Nanobody variants against a YHS domain-containing protein

Target, a YHS domain-containing protein from Pseudomonadota: MTLTRRRAIAIALASMTAGFPVLAEELISTDSSNLALSGYDPVAYFTQSKPVEGSPDINLEWQGANWQFASPEHRAMFADNPDKYAPRYGGFCAGGMSLGRKTVVDPEAWMIVDGKLFMGGSHGAIAYMEKDTDEKIAKADKNWETLGVTN

Starting nanobody, numbered sequentially like the target: EVQLLESGGGEVQPGGSLRLSCAASGSISRFTFLSWYRQAPGKQREWVSTIGVGDVTNYAESVKGRFTISRDNAKNTLYLQMSSLRAEDTAVYYCARGLAGHPWKTQSASYWGQGTLVTVKP

Computed backbone of the complex, before any changes:
């Protein structure tokens, strides 16, 4: 349960078919190590206007996922107001979400609209979101009401 | 769709000043990046300055200390105050808008204005 747990549990959880636990009220996009946003600091998009990798030594568990930060100050800011700094749609691609899909993201593909962080799977996905932005965010918000839960 | 229109270009003596404006057809307060670029004759378009989230400003090394980017969200206008102008500042200046990070790296022409010419005479 302990030594090979990190790798085997990730594989075993993917293999569990006998009824999903109905427990995730919010689904965070993570890698196989339960790391959100590929370890990028979600606060830095707001304070530095660029993607910045966090440190494994400066982390916080939130919503069942591990988040990393470039500084203890950014970790404290996130802990104080995670809904402000966490990417919308659990960190899944906003363009994909507007089309009813969960897709993984590129930390270099991002935008901020009305104080909220949105990620994209590519710069093209963000360019797609930059046209008719309000309509596409509204579609993504509606689709997230359904897709933002684990089955 | 927000359209951009540059103005304020013209001829100026070395050491002089100009203020460029970029009028938007809609709200600019929601854009993550508003940028200035320039293209000298026979050269590739180059990045000049960007104002981003929280009005964080960045400048190309060649213009630091001489140019100031700013915006007025109530007027939906981006500005570039240029001072201590040099002959090498002669170019067509373009404004650009976007919600995405690093717009100067990704280059979509659909997010550009038509440009305004700045000429610094010898």
């Amino acid at each position: 349960m302990t030594l090979t747990r990190r790798r085997a549990i990730a594989i075993a959880l993917a293999s569990m078919t006998a009824g999903f636990p109905v427990l995730a009220e919010e689904l965070i996009s993570t890698d196989s190590s339960n790391l959100a946003l590929s370890g990028y600091d979600p606060v830095a998009y707001f304070t530095q206007s660029k993607p910045v990798e966090g440190s494994p030594d400066i982390n916080l568990e939130w919503q069942g996922a591990n988040w990393q930060f470039a500084s203890p100050e950014h970790r404290a800011m996130f802990a104080d107001n995670p809904d402000k700094y966490a990417p919308r749609y659990g960190g899944f691609c906003a363009g994909g979400m507007s089309l009813g899909r969960k897709t993984v993201v590129d930390p270099e593909a991002w935008m901020i609209v009305d104080g909220k962080l949105f990620m994209g799977g590519s710069h093209g996905a963000i360019a797609y979101m930059e046209k008719d932005t309000d309509e596409k965010i509204a579609k993504a918000d509606k689709n997230w009401e359904t897709l933002g839960v684990t089955n | 769709e927000v359209q951009l229109l540059e103005s304020g270009g013209g001829e100026v003596q070395p050491g002089g000043s100009l203020r460029l404006s970029c009028a938007a057809s809609g709200s600019i307060s929601r854009f993550t990046f508003l940028s200035w670029y320039r293209q000298a004759p026979g050269k590739q378009r180059e990045w000049v300055s960007t104002i981003g989230v929280g009005d964080v400003t960045n400048y190309a090394e060649s213009v630091k200390g001489r140019f100031t980017i700013s915006r007025d969200n109530a007027k939906n206008t981006l500005y570039l105050q240029m001072s201590s102008l040099r002959a090498e500042d002669t170019a067509v200046y373009y404004c650009a808008r976007g919600l995405a990070g690093h717009p100067w790296k990704t280059q979509s022409a659909s997010y550009w204005g038509q440009g305004t010419l700045v000429t610094v005479k010898p």

Every structure and every effect on binding described here came from computation, and none was measured in an experiment.

1. The mutation L99F replaced a leucine in the binder's CDR3 that lay against target M111, V113, E130 and T133 and hydrogen-bonded to E130 through its backbone. The mutant scored above the starting design. Phenylalanine kept all these contacts, and binder R30 gained a backbone-to-backbone hydrogen bond with target D114. The larger ring probably covered the nonpolar surface around M111 and V113 more fully. L99F was carried forward.

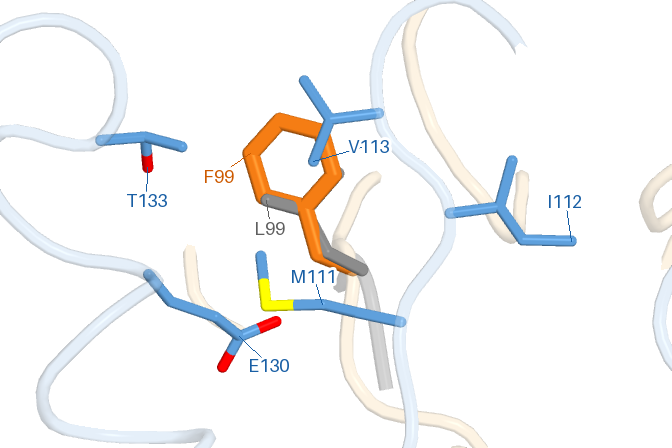
L99F beside target M111, I112, V113, E130 and T133, with the old side chain in gray, the new one in orange and target residues in blue. In every panel, a dashed line is a polar contact in that particular model; only those that persist from model to model count as bonds in the text.

2. T32V/F99R changed that phenylalanine along with T32 in CDR1, which touched target W110 and hydrogen-bonded to the backbone of I112. Predicted binding was far weaker than for the best design so far, and the mutant could not be placed reliably on the target. Valine lacks threonine's hydroxyl, and arginine would bring a charge to a partly nonpolar patch, so either mutation could have been responsible.

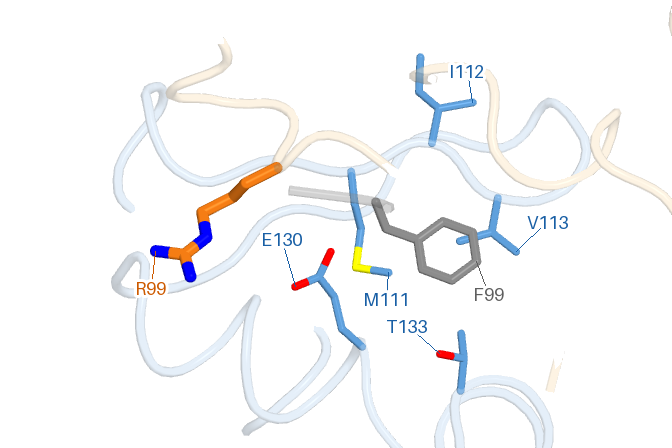
F99R, overlaid on the earlier design's pose, with target M111, I112, V113, E130 and T133.

3. In V53Y/F99K, the ring beside target M111 and V113 became lysine. The other mutation fell in CDR2, where V53 rested against target F46 and I112 and made a backbone hydrogen bond to S49. This mutant scored below the best design so far, and its position on the target was uncertain. Tyrosine may have been too bulky for valine's place, or lysine a poor substitute for a hydrophobic ring.

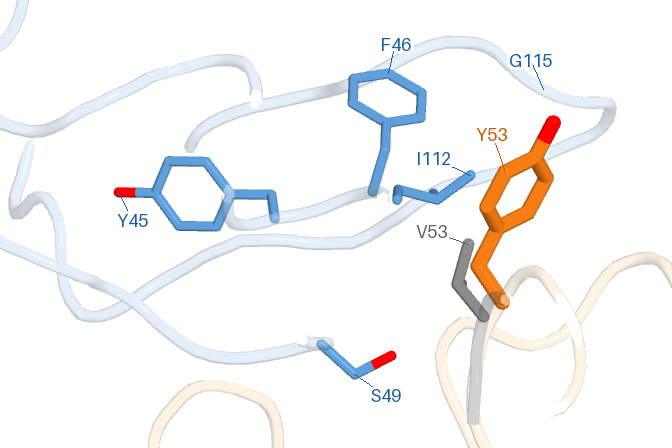
V53Y with target Y45, F46, S49, I112 and G115.

4. V53Q/F99Y altered the same two binder residues, the valine on target F46 and I112 and the phenylalanine on M111 and V113. Compared with the best design so far, predicted binding was much weaker. No dependable model of the complex emerged. Both mutations added polar groups at hydrophobic contacts, where shedding water without gaining a hydrogen bond is costly. That was a plausible cause, although the effects could not be separated.

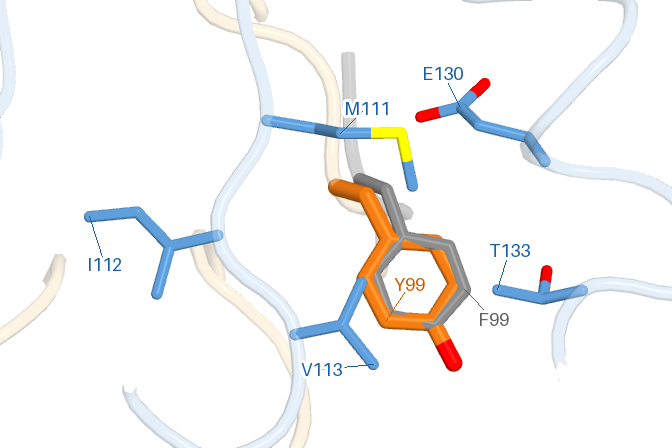
F99Y with target M111, I112, V113, E130 and T133.

5. R30Y exchanged a CDR1 arginine that formed salt bridges with target D114 and D134, besides lying against D114 and sharing a backbone hydrogen bond with it. The mutant scored far below the best design so far. Its placement was too uncertain to show new contacts. A neutral tyrosine cannot form salt bridges, which suggested that the positive charge beside these aspartates mattered.

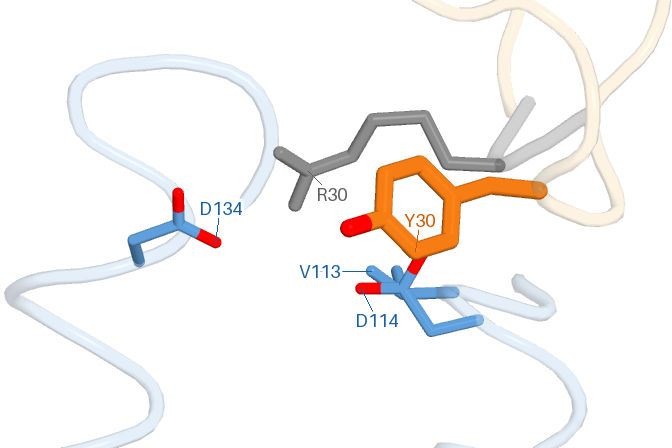
R30Y, overlaid on the earlier design's pose, with target V113, D114 and D134.

6. F31P replaced a CDR1 phenylalanine that only grazed target I112. Predicted binding proved far weaker than that of the best design so far, with no well-defined binding position. So slight a contact did not explain the loss. Proline restricts the backbone and has no amide hydrogen, so it may have distorted the loop that presented binder R30, T32 and F33.

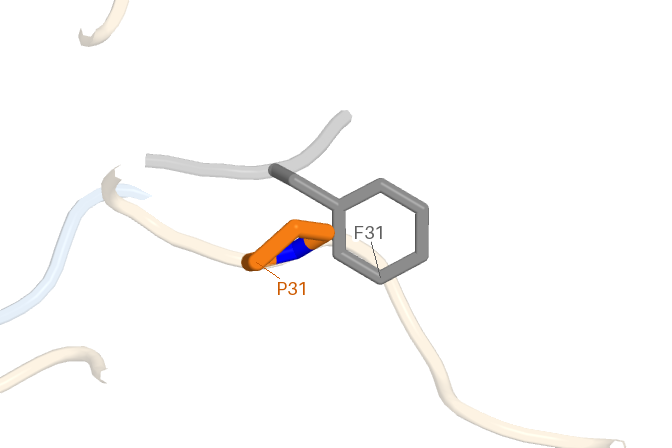
F31P, with no target residue near enough to be drawn.

7. F33V/F99W changed two of the binder's aromatic residues: F33 in CDR1, which leaned on target W110, and F99, on the patch around target M111 and V113. The pair scored below the best design so far and gave no trustworthy arrangement of the two chains. Valine may have been too short to reach W110, or tryptophan too large for the space that suited phenylalanine.

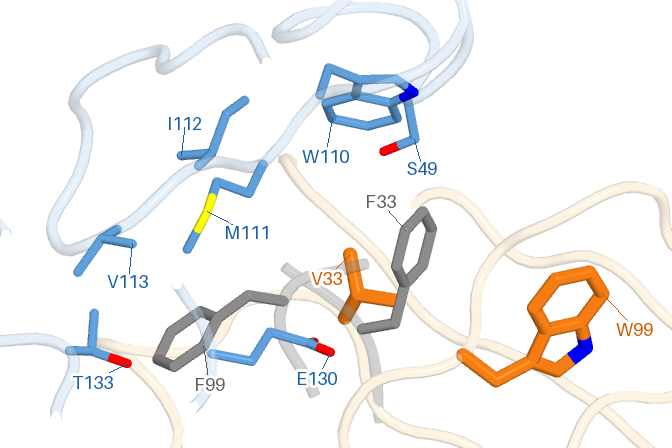
F33V/F99W, overlaid on the earlier design's pose, with target S49, W110, M111, I112, V113, E130 and T133.

8. T32E/P103R replaced the threonine that met target W110 and the backbone of I112, together with a CDR3 proline that had no consistent target contact. Predicted binding was stronger than for the best design so far. Binder E32 lay against target I112 without threonine's hydrogen bond, and R103 found no lasting partner in this model. Elsewhere, binder V53 gained contact with target W110, while R30 lost its backbone bond to D114. These contacts did not clearly explain the gain, and neither mutation could be credited alone. Both were carried forward with L99F.

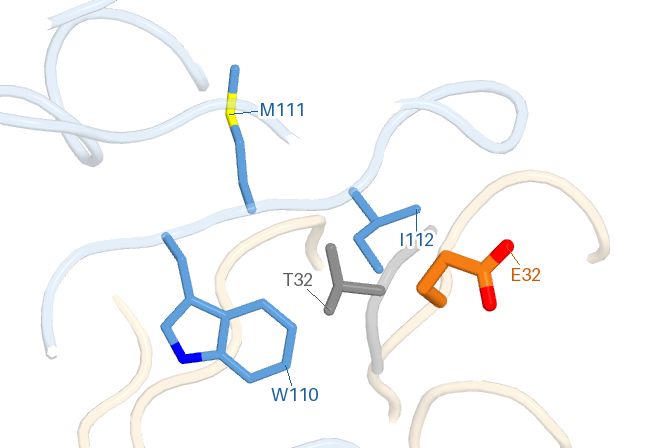
T32E with target W110, M111 and I112.

9. V53I added one carbon to the binder valine that now touched target F46, S49, W110 and I112 and made a backbone hydrogen bond to S49. This mutant scored far below the best design so far. Isoleucine retained only the contact with I112. Since both side chains are hydrophobic and branched, size was the likely problem: in a snug site, even a conservative substitution can push the backbone away from its partners.

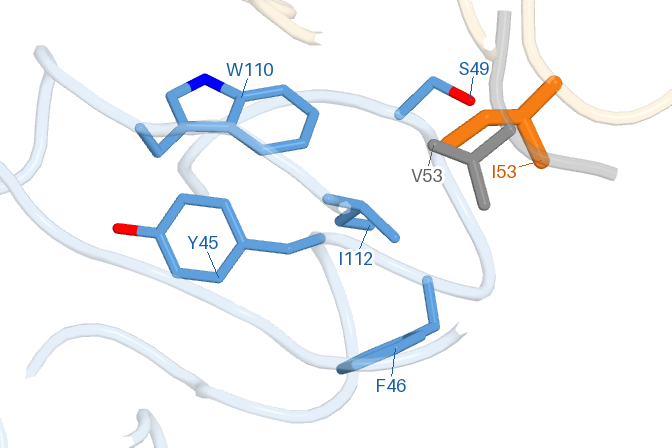
V53I with target Y45, F46, S49, W110 and I112.

10. E32A shortened the binder glutamate that rested on target I112. The mutant scored above the best design so far. Alanine still touched I112, binder R30 regained its backbone bond with target D114, and binder G54 formed one with the backbone of target F46. In exchange, binder V53 no longer packed against target S49 and W110, and binder A100 lost a backbone hydrogen bond to target E130. A methyl group probably suited the nonpolar I112 better than a long, charged side chain did. A32 was carried forward with F99 and R103.

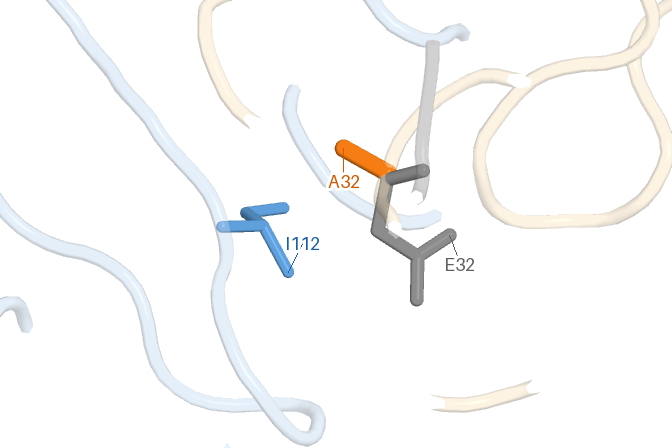
E32A with target I112.

11. V53I/G101K changed the valine on target F46 and I112 and a CDR3 glycine whose backbone hydrogen-bonded to that of target W110. Relative to the best design so far, predicted binding was far weaker. The nanobody shifted on the target. I53 kept F46 and I112 but lost the bond to S49, while K101 merely brushed S49 and no longer bonded to W110. Binder G54, V56 and A100 also lost contacts with target F46, S49 and E130, respectively. V53I had already been costly alone, so the lysine's share was unclear, though a long side chain may have hindered the backbone's close approach.

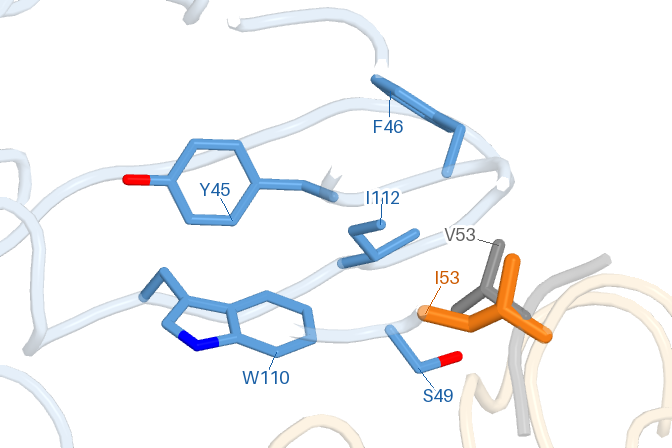
V53I with target Y45, F46, S49, W110 and I112.

12. F99S removed the ring from a binder residue that, at this stage, lay on target M111, V113 and T133 and shared a backbone hydrogen bond with I112. It scored far below the best design so far. Serine preserved the backbone bond but touched only M111 among the ring's partners. The loss therefore seemed to come from the missing hydrophobic bulk.

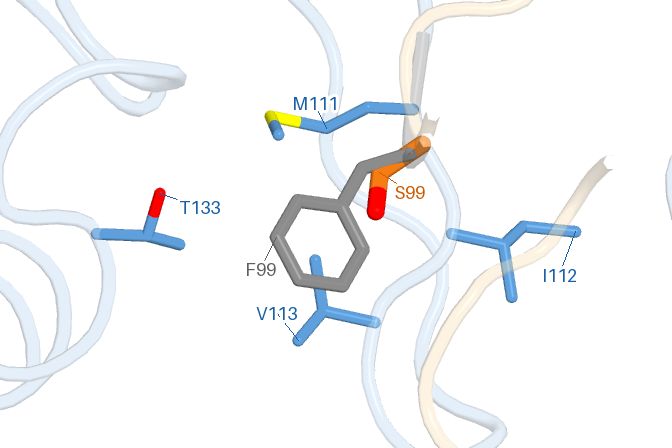
F99S with target M111, I112, V113 and T133.

13. A32Q/F99G lengthened the alanine next to target I112 and removed the side chain that covered target M111, V113 and T133. Predicted binding was much weaker than for the best design so far, and the complex could not be modelled with confidence. Given the serine result, loss of the ring was a likely cause, but glutamine may have contributed.

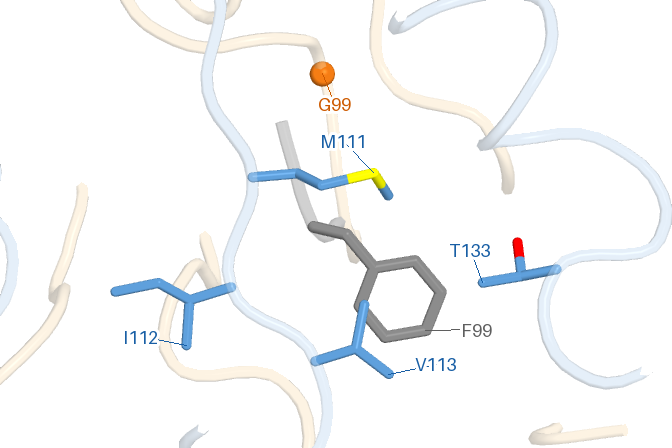
F99G, overlaid on the earlier design's pose, with target M111, I112, V113 and T133.

14. R30Y/A100Y put tyrosines in place of the arginine paired with target D114 and D134 and the CDR3 alanine touching target E130. The combination scored far below the best design so far, and the nanobody moved. Y30 lay against target V113 and D114, kept the backbone bond to D114 and hydrogen-bonded to D134, but the salt bridges were gone. Y100 only skimmed target W110, A127 and E130. Binder H102 lost its contact with target I126, and R103 lost the salt bridge it had by then formed with E130. As in mutant 5, the missing charge at position 30 probably mattered, and bulk at 100 may also have displaced CDR3.

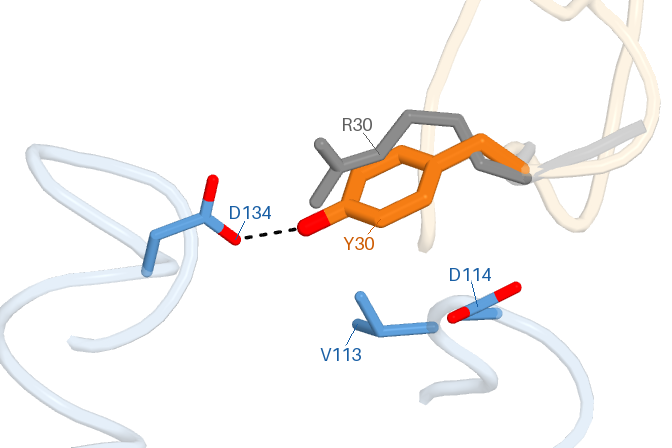
R30Y with target V113, D114 and D134.

15. A32L/F99G placed leucine where alanine touched target I112, and glycine where phenylalanine met target M111, V113 and T133. The result was far weaker predicted binding than for the best design so far, with no reliable placement. F99G had now fared similarly with a polar and a nonpolar residue at position 32. This pointed to the missing ring, without excluding crowding by either larger side chain.

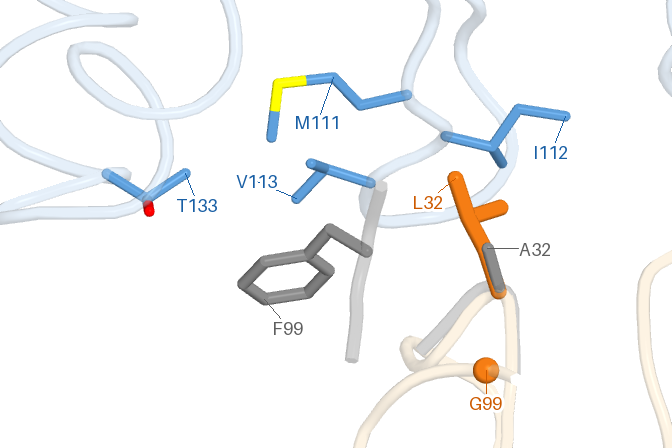
A32L/F99G, overlaid on the earlier design's pose, with target M111, I112, V113 and T133.

16. F99V substituted a small branched side chain for the binder's ring on target M111, V113 and T133. The mutant scored below the best design so far. Valine kept M111, V113 and the backbone bond with I112, but did not reach T133. The loss was milder than with serine, consistent with a site that rewarded both hydrophobicity and reach.

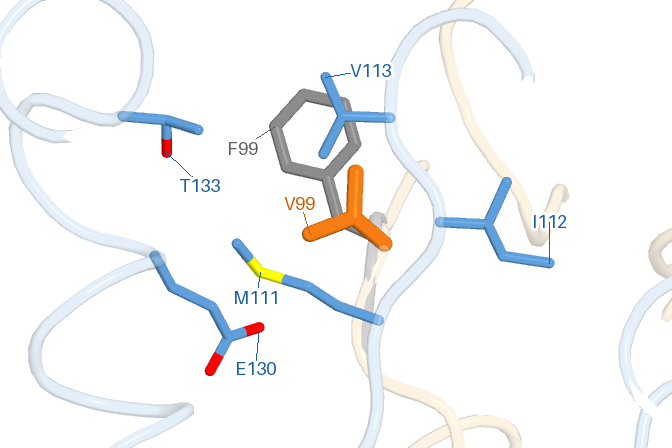
F99V with target M111, I112, V113, E130 and T133.

The best design overall was mutant 10, which differed from the starting nanobody by T32A/L99F/P103R. It scored far above the start, and its interface was predicted with moderate confidence.

Its sequence: EVQLLESGGGEVQPGGSLRLSCAASGSISRFAFLSWYRQAPGKQREWVSTIGVGDVTNYAESVKGRFTISRDNAKNTLYLQMSSLRAEDTAVYYCARGFAGHRWKTQSASYWGQGTLVTVKP

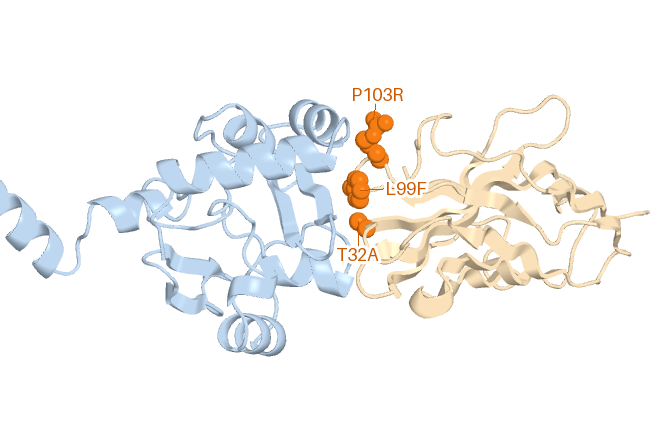
The whole final complex, with the target in pale blue, the binder in pale orange and the side chains that differ from the start as orange spheres.

Against this target, the predictions favored three side chains most clearly. At binder position 99, phenylalanine on target M111, V113 and T133 outscored leucine, valine and serine. At position 30, they favored a positive arginine facing target D114 and D134. At position 53, they favored a compact valine against target F46 and I112, where even isoleucine was costly.

Around these, alanine was preferred to glutamate at binder position 32, beside target I112. In the final model, binder F33 met target W110, V56 met Q48 and S49, H102 met H123 and I126, and A100 and R103 met E130, although no mutant isolated their contributions. The backbones of binder R30, G54, F99 and G101 hydrogen-bonded to those of target D114, F46, I112 and W110, respectively, so loop shape probably mattered too. The predictions argued against small or polar residues at 99, loss of the charge at 30, proline at 31 and extra bulk at 53. Less certainly, since they appeared only in double mutants, large side chains at 100 and 101 were also disfavored.